A protein surface made of exposed strand edges and greasy side chains poses a double chemical problem. Its backbone amides and carbonyls need hydrogen-bond partners in the right register, while the nonpolar groups beside them need to be covered without being crowded. The site considered here, on a DUF4279 domain-containing protein from Pseudomonadota, is such a surface, and the binder is a 64-residue miniprotein.

The target sequence, which may be one domain of the full protein: MITTVNQDDCLDYFVVVHGIDPQTYERMAVHFECRRGGVRPTDQSRFISIPVTVGTLGSTLAWVKTELNGRHYELHLIVSVATNLSWGEVLIPAQIALLAGQAEAAIKIVFQLKRT

The starting binder: DVSDALLPPKSVSISVLDADGKIIKEIPPMKIPDDGTMTLSEIFRRAREIVGDSFSAIRLSLRQ

All the structures and binding effects described here come from computational prediction, and none from laboratory measurement.

The starting binder meets the target along two stretches of backbone. Binder Gly36, Met38 and Leu40 hydrogen-bond to target Phe111, Ile109 and Ile107, while the binder's fourth strand uses Ser56, Ile58, Leu60 and Leu62 to pair with target Ala94, Ile92, Val90 and Gly88. Nonpolar side chains fill the space between. Each variant is compared with the reference, the best design up to that point, and substitutions always refer to the binder.

The first variant, Ser41Thr, increases predicted affinity. Ser41, in the binder's first helix, hydrogen-bonds to the backbone of target Ile107, and threonine keeps that bond. Its extra methyl group may restrict the side chain and hold the hydroxyl in position, although the contacts alone do not explain the gain. This variant becomes the reference.

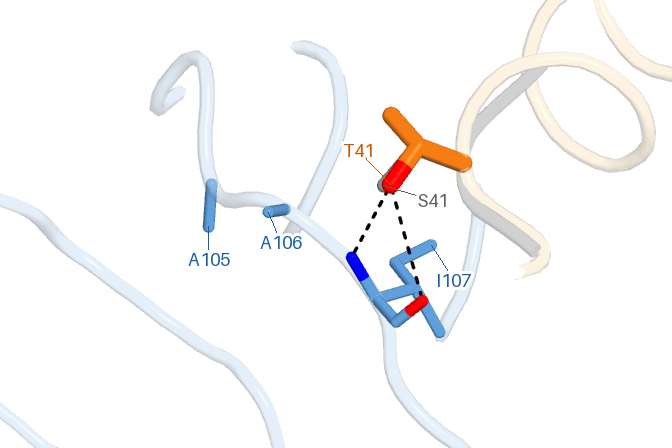
Ser41Thr beside target Ala105, Ala106 and Ile107, with the old side chain in gray, the new one in orange and target residues in blue. Only one of the repeated predictions is pictured each time, with dashes for its possible hydrogen bonds; a bond that most other predictions lack is treated as absent in the text.

Arg59Ser is expected to reduce affinity. From the fourth strand, arginine lies against target Glu89 and Leu91 and forms a salt bridge with the glutamate. Serine still touches Glu89 and hydrogen-bonds to it, but has no charge and no longer reaches Leu91. A small polar group seems a poor replacement for a side chain that offers both a long aliphatic stem and a positive tip, so Arg59 stays.

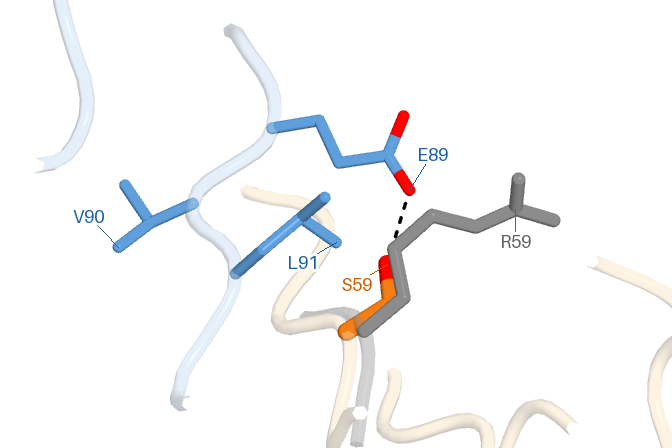
Arg59Ser with target Glu89, Val90 and Leu91.

With Ile58Glu, predicted affinity decreases sharply. Ile58 makes a backbone hydrogen bond with target Ile92, which glutamate could in principle also make, yet the model finds no reliable bound arrangement for this variant. A likely reason is that a carboxylate is costly to place in these nonpolar surroundings, whether it disturbs the interface or the binder's own fold.

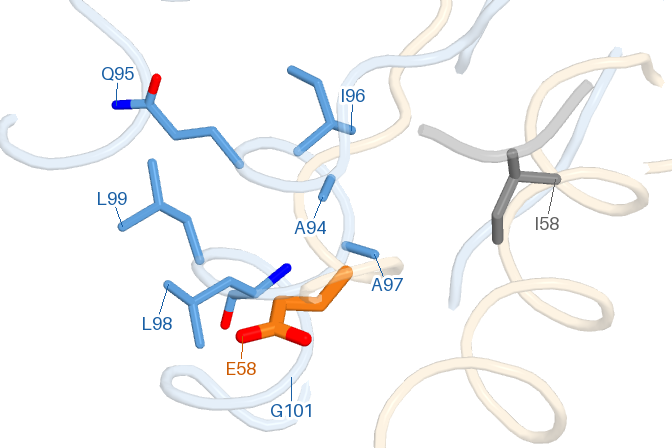
Ile58Glu laid onto the earlier design's pose, near target Ala94, Ala97 and Leu98.

Combining Ala57Tyr with Ile58Arg also brings a large predicted loss. In the reference, Ala57 only grazes the target from Leu91 to Ala94, and Ile58 pairs with Ile92. The variant cannot be placed on the target with confidence. Either substitution could be responsible, though the result fits the idea that position 58 tolerates charge of either sign poorly. Neither is kept.

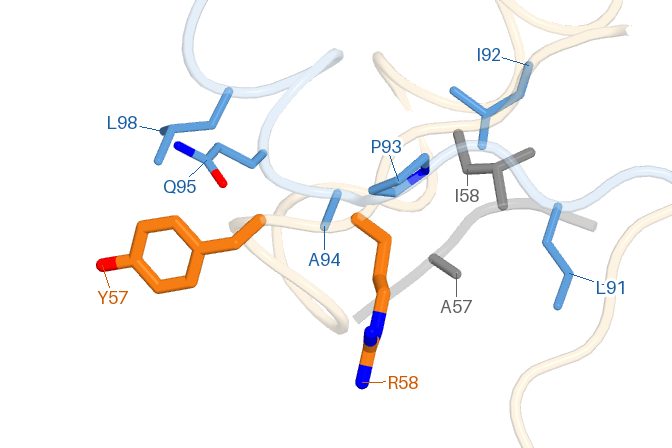
Ala57Tyr and Ile58Arg laid onto the earlier design's pose, near target Leu91, Ile92, Pro93 and Ala94.

Thr41Met makes the binder far less likely to bind, by the model. Threonine hydrogen-bonds to the backbone of target Ile107, whereas methionine is longer, lacks a hydroxyl and leaves the complex without a dependable pose. Taken with the serine result, this suggests that the position needs a compact side chain able to hydrogen-bond.

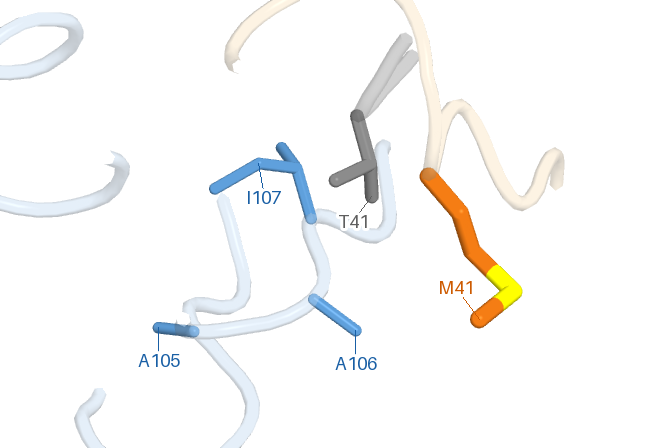
Thr41Met with target Ala105, Ala106 and Ile107.

For Phe44Leu, the predicted effect is negative. The phenylalanine ring projects from the first helix and spans target Ile92, Ala97 and Ile107, of which leucine retains only Ile107. Binder Leu60 picks up a contact with target Ile109, evidently too little to compensate. Both side chains are hydrophobic, so the difference probably lies in how much of the patch each can cover.

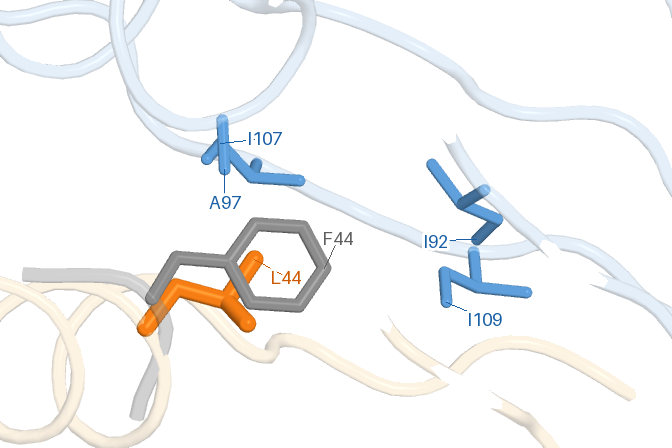
Phe44Leu among target Ile92, Ala97, Ile107 and Ile109.

Gly36Ala leaves predicted affinity essentially unchanged. This loop residue keeps its backbone hydrogen bond to target Phe111, and the new methyl group also rests against that residue. An added contact need not be an improvement: any benefit may be too small to register, or may be offset by losing glycine's conformational freedom. The reference retains Gly36.

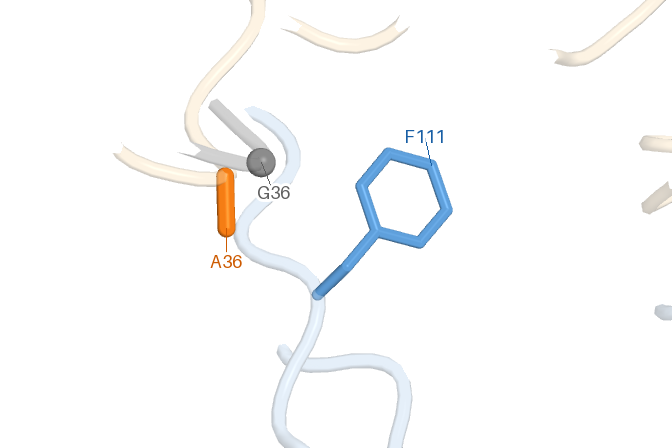
Gly36Ala next to target Phe111.

The pair Thr37Tyr and Phe44Met is expected to reduce affinity. On the third strand, tyrosine contacts target Val110 just as threonine does. Methionine at 44 touches Ala97 and Ile107 but gives up Ile92, while binder Leu40 gains a contact with Ile107. The two effects cannot be separated, but losing Ile92 echoes the leucine variant and again suggests that the aromatic ring fits best.

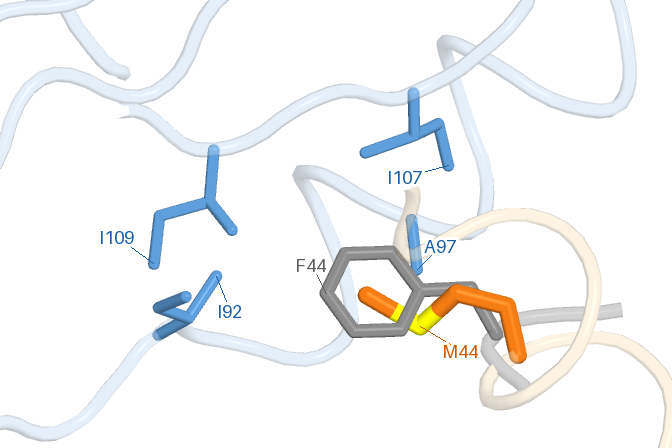
Phe44Met with target Ile92, Ala97, Ile107 and Ile109.

Ile58Leu yields a predicted gain. The backbone hydrogen bond with target Ile92 is the same before and after, so the contacts offer no direct explanation. Leucine has the same size and nonpolar character as isoleucine but branches one carbon farther from the backbone, which may let it settle more comfortably. The new reference carries Thr41 and Leu58.

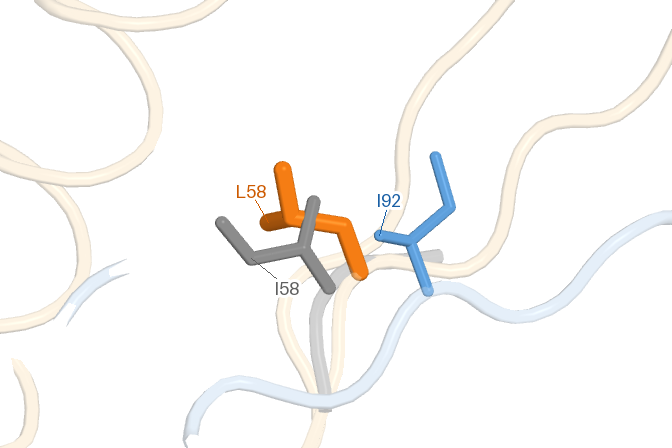
Ile58Leu beside target Ile92.

The predicted effect of Ala57Glu is neutral. Glutamate rests on target Leu91, which alanine only brushes. Elsewhere, binder Leu40 gains contact with target Ile107 and binder Leu60 loses contact with target Phe111. Neighboring side chains on a strand point in opposite directions, which may explain why a charge is tolerated at 57 but not at 58. With no clear benefit, Ala57 remains.

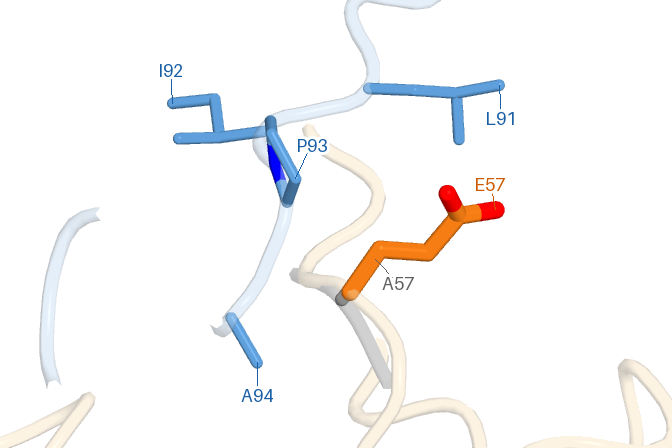
Ala57Glu near target Leu91, Ile92, Pro93 and Ala94.

Ser56Met likewise makes no appreciable difference to predicted affinity. At the start of the fourth strand, both residues form a backbone hydrogen bond with target Ala94, and the longer side chain finds no additional steady contact. This position appears to contribute mainly through its main chain, and serine is kept.

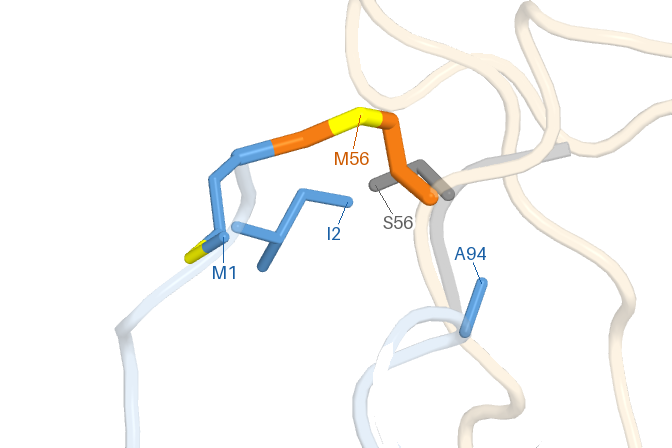
Ser56Met with target Met1, Ile2 and Ala94.

Predicted affinity decreases with Leu58Tyr. Tyrosine preserves the backbone bond to target Ile92 and reaches Ala97, and binder Thr41 gains a contact with target Ala106. However, binder Phe44 loses its contact with Ile92. The bulky ring may be competing with Phe44 for space, so that a new contact comes at the expense of a more useful one. Leucine stays.

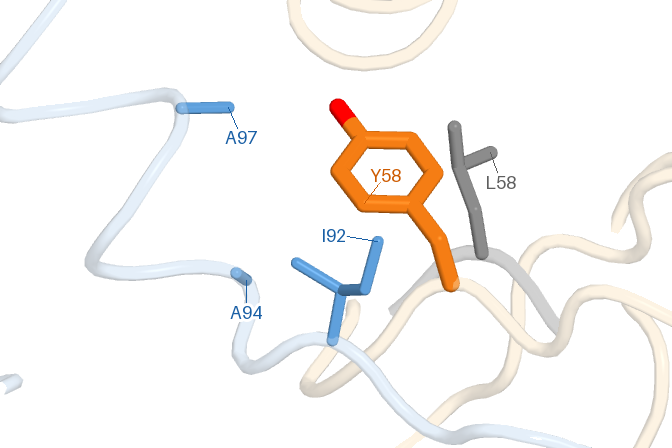
Leu58Tyr with target Ile92, Ala94 and Ala97.

Phe44Met together with Leu60Trp is expected to reduce affinity severely. In the reference, Phe44 covers target Ile92, Ala97 and Ile107, while Leu60 pairs with the backbone of Val90 and nestles against Val90, Ile92 and Phe111. The variant has no trustworthy docked structure. Since Met44 appeared earlier in a variant that still docked, crowding by tryptophan is a plausible cause, though it is not tested alone.

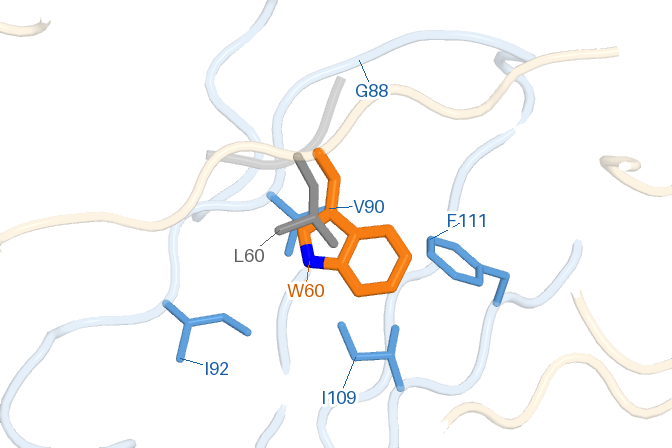
Leu60Trp among target Gly88, Val90, Ile92, Ile109 and Phe111.

A large predicted loss follows from Ala57Val with Leu60Gln. Ala57 has little contact to give up, but Leu60 sits among the target's nonpolar side chains, and the model no longer settles on a convincing complex. Burying glutamine's polar amide there would probably be costly, although a contribution from valine cannot be excluded. The reference keeps Ala57 and Leu60.

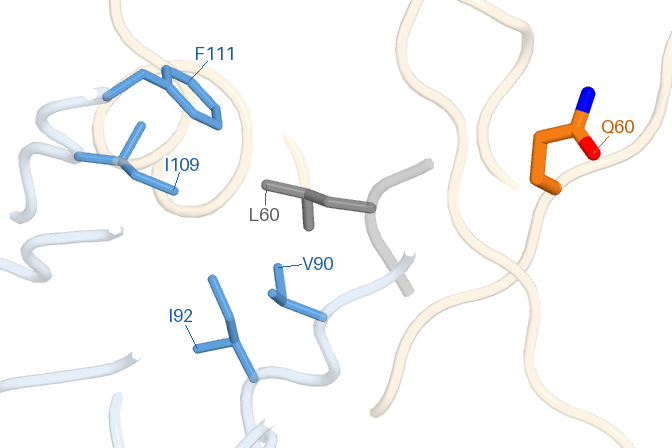
Leu60Gln laid onto the earlier design's pose, with target Val90, Ile92, Ile109 and Phe111.

Pro9Ile combined with Thr39Asp is expected to enhance affinity. In the loop near the binder's N terminus, proline touches target Ser86, and isoleucine adds Phe111. Nearby, binder Leu7 gains contacts with target Phe111 and Gln112, and binder Pro8 with target Asn84. On the third strand, Asp39 lies against target Lys108, which threonine scarcely reaches. The opposite charges may help, although no salt bridge is seen. Binder Leu60 and Leu62 lose contacts with target Phe111 and Trp87, respectively. The gain could come from the closer-fitting loop, the aspartate or both, and both substitutions enter the reference.

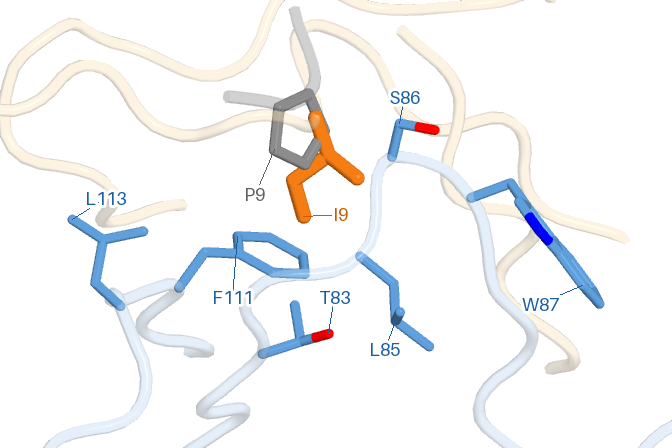
Pro9Ile near target Leu85, Ser86, Trp87, Phe111 and Leu113.

With Ser61Arg, the binder is about as likely to bind as the reference, by the model. Serine makes only glancing contact with target Gly88 and Glu89. Arginine forms a salt bridge to Glu89, but binder Arg59 loses its own bridge to that residue. The interaction seems to have moved from one arginine to another with no net benefit, and Ser61 is retained.

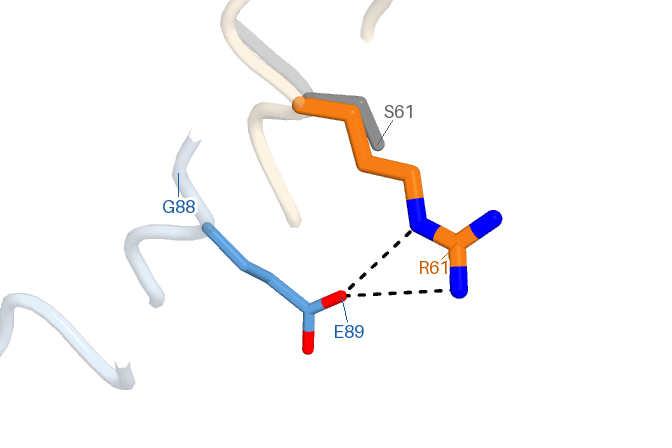
Ser61Arg beside target Gly88 and Glu89.

Phe55Pro lowers predicted affinity. Phenylalanine, in the loop leading into the fourth strand, rests on target Ala94, whereas proline makes no lasting contact with the target. Binder Val12 and Arg48 gain contacts with target Phe111 and Leu98, respectively, and binder Thr37 loses one with target Lys108. The loss may reflect the missing ring, proline's constraint on the backbone, or both, and Phe55 stays.

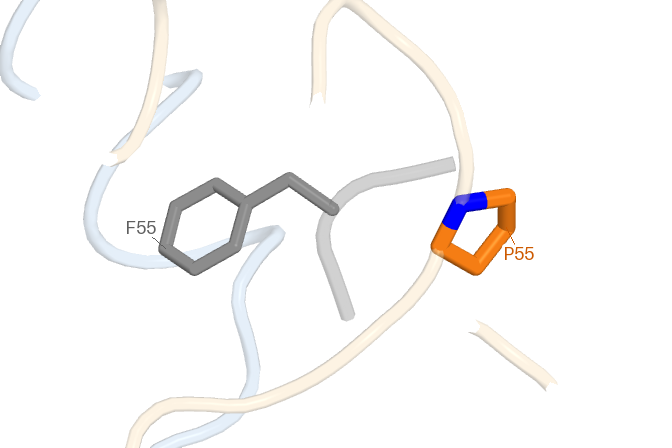
Phe55Pro with the old binder laid onto the new pose and no target residue close enough to be drawn.

Leu6Asp produces no clear predicted change. Leu6, in the N-terminal loop, only skims target Leu113, and aspartate has no steady contact at all. Even a switch from nonpolar to charged seems to matter little at a position so peripheral, and it is not carried forward.

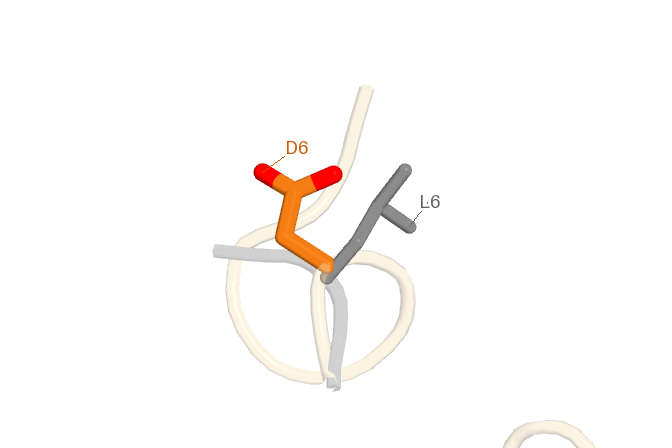
Leu6Asp, with no target residue close enough to be drawn.

The best design overall carries Pro9Ile, Thr39Asp, Ser41Thr and Ile58Leu. Its predicted affinity is far higher than that of the starting binder, and its interface is modelled with confidence.

The final sequence: DVSDALLPIKSVSISVLDADGKIIKEIPPMKIPDDGTMDLTEIFRRAREIVGDSFSALRLSLRQ

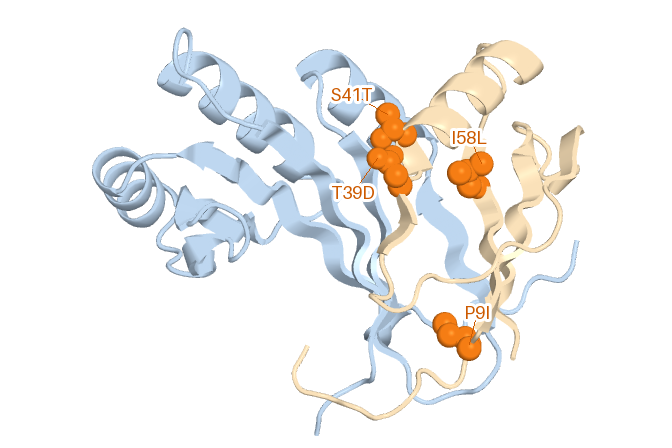
The whole final complex, with the target in pale blue, the binder in pale orange and the side chains that differ from the start as orange spheres.

For this target, the predictions favor a binder that pairs its backbone with both exposed stretches, Gly88 to Ala94 and Ile107 to Phe111, and fills the space between with well-fitted nonpolar groups. They favor phenylalanine at binder position 44 to span target Ile92, Ala97 and Ile107, leucine at 58, and phenylalanine at 55 against target Ala94. Leucine also appears suitable at 60, though its replacements are tested only alongside other substitutions. The preferred polar groups are a small hydroxyl-bearing residue at 41, ideally threonine, for the backbone of target Ile107, and arginine at 59 for target Glu89 and Leu91. Isoleucine at 9 near target Phe111 and aspartate at 39 near target Lys108 are favored as a pair.

The predictions argue against charge or a bulky ring at 58, methionine at 41, a smaller side chain at 44 or 59, proline at 55, and probably a much larger or polar residue at 60. Positions 6, 36, 56, 57 and 61 each accept a substitution without predicted benefit, so an extra contact at the margins appears to count for less than a good fit at the center.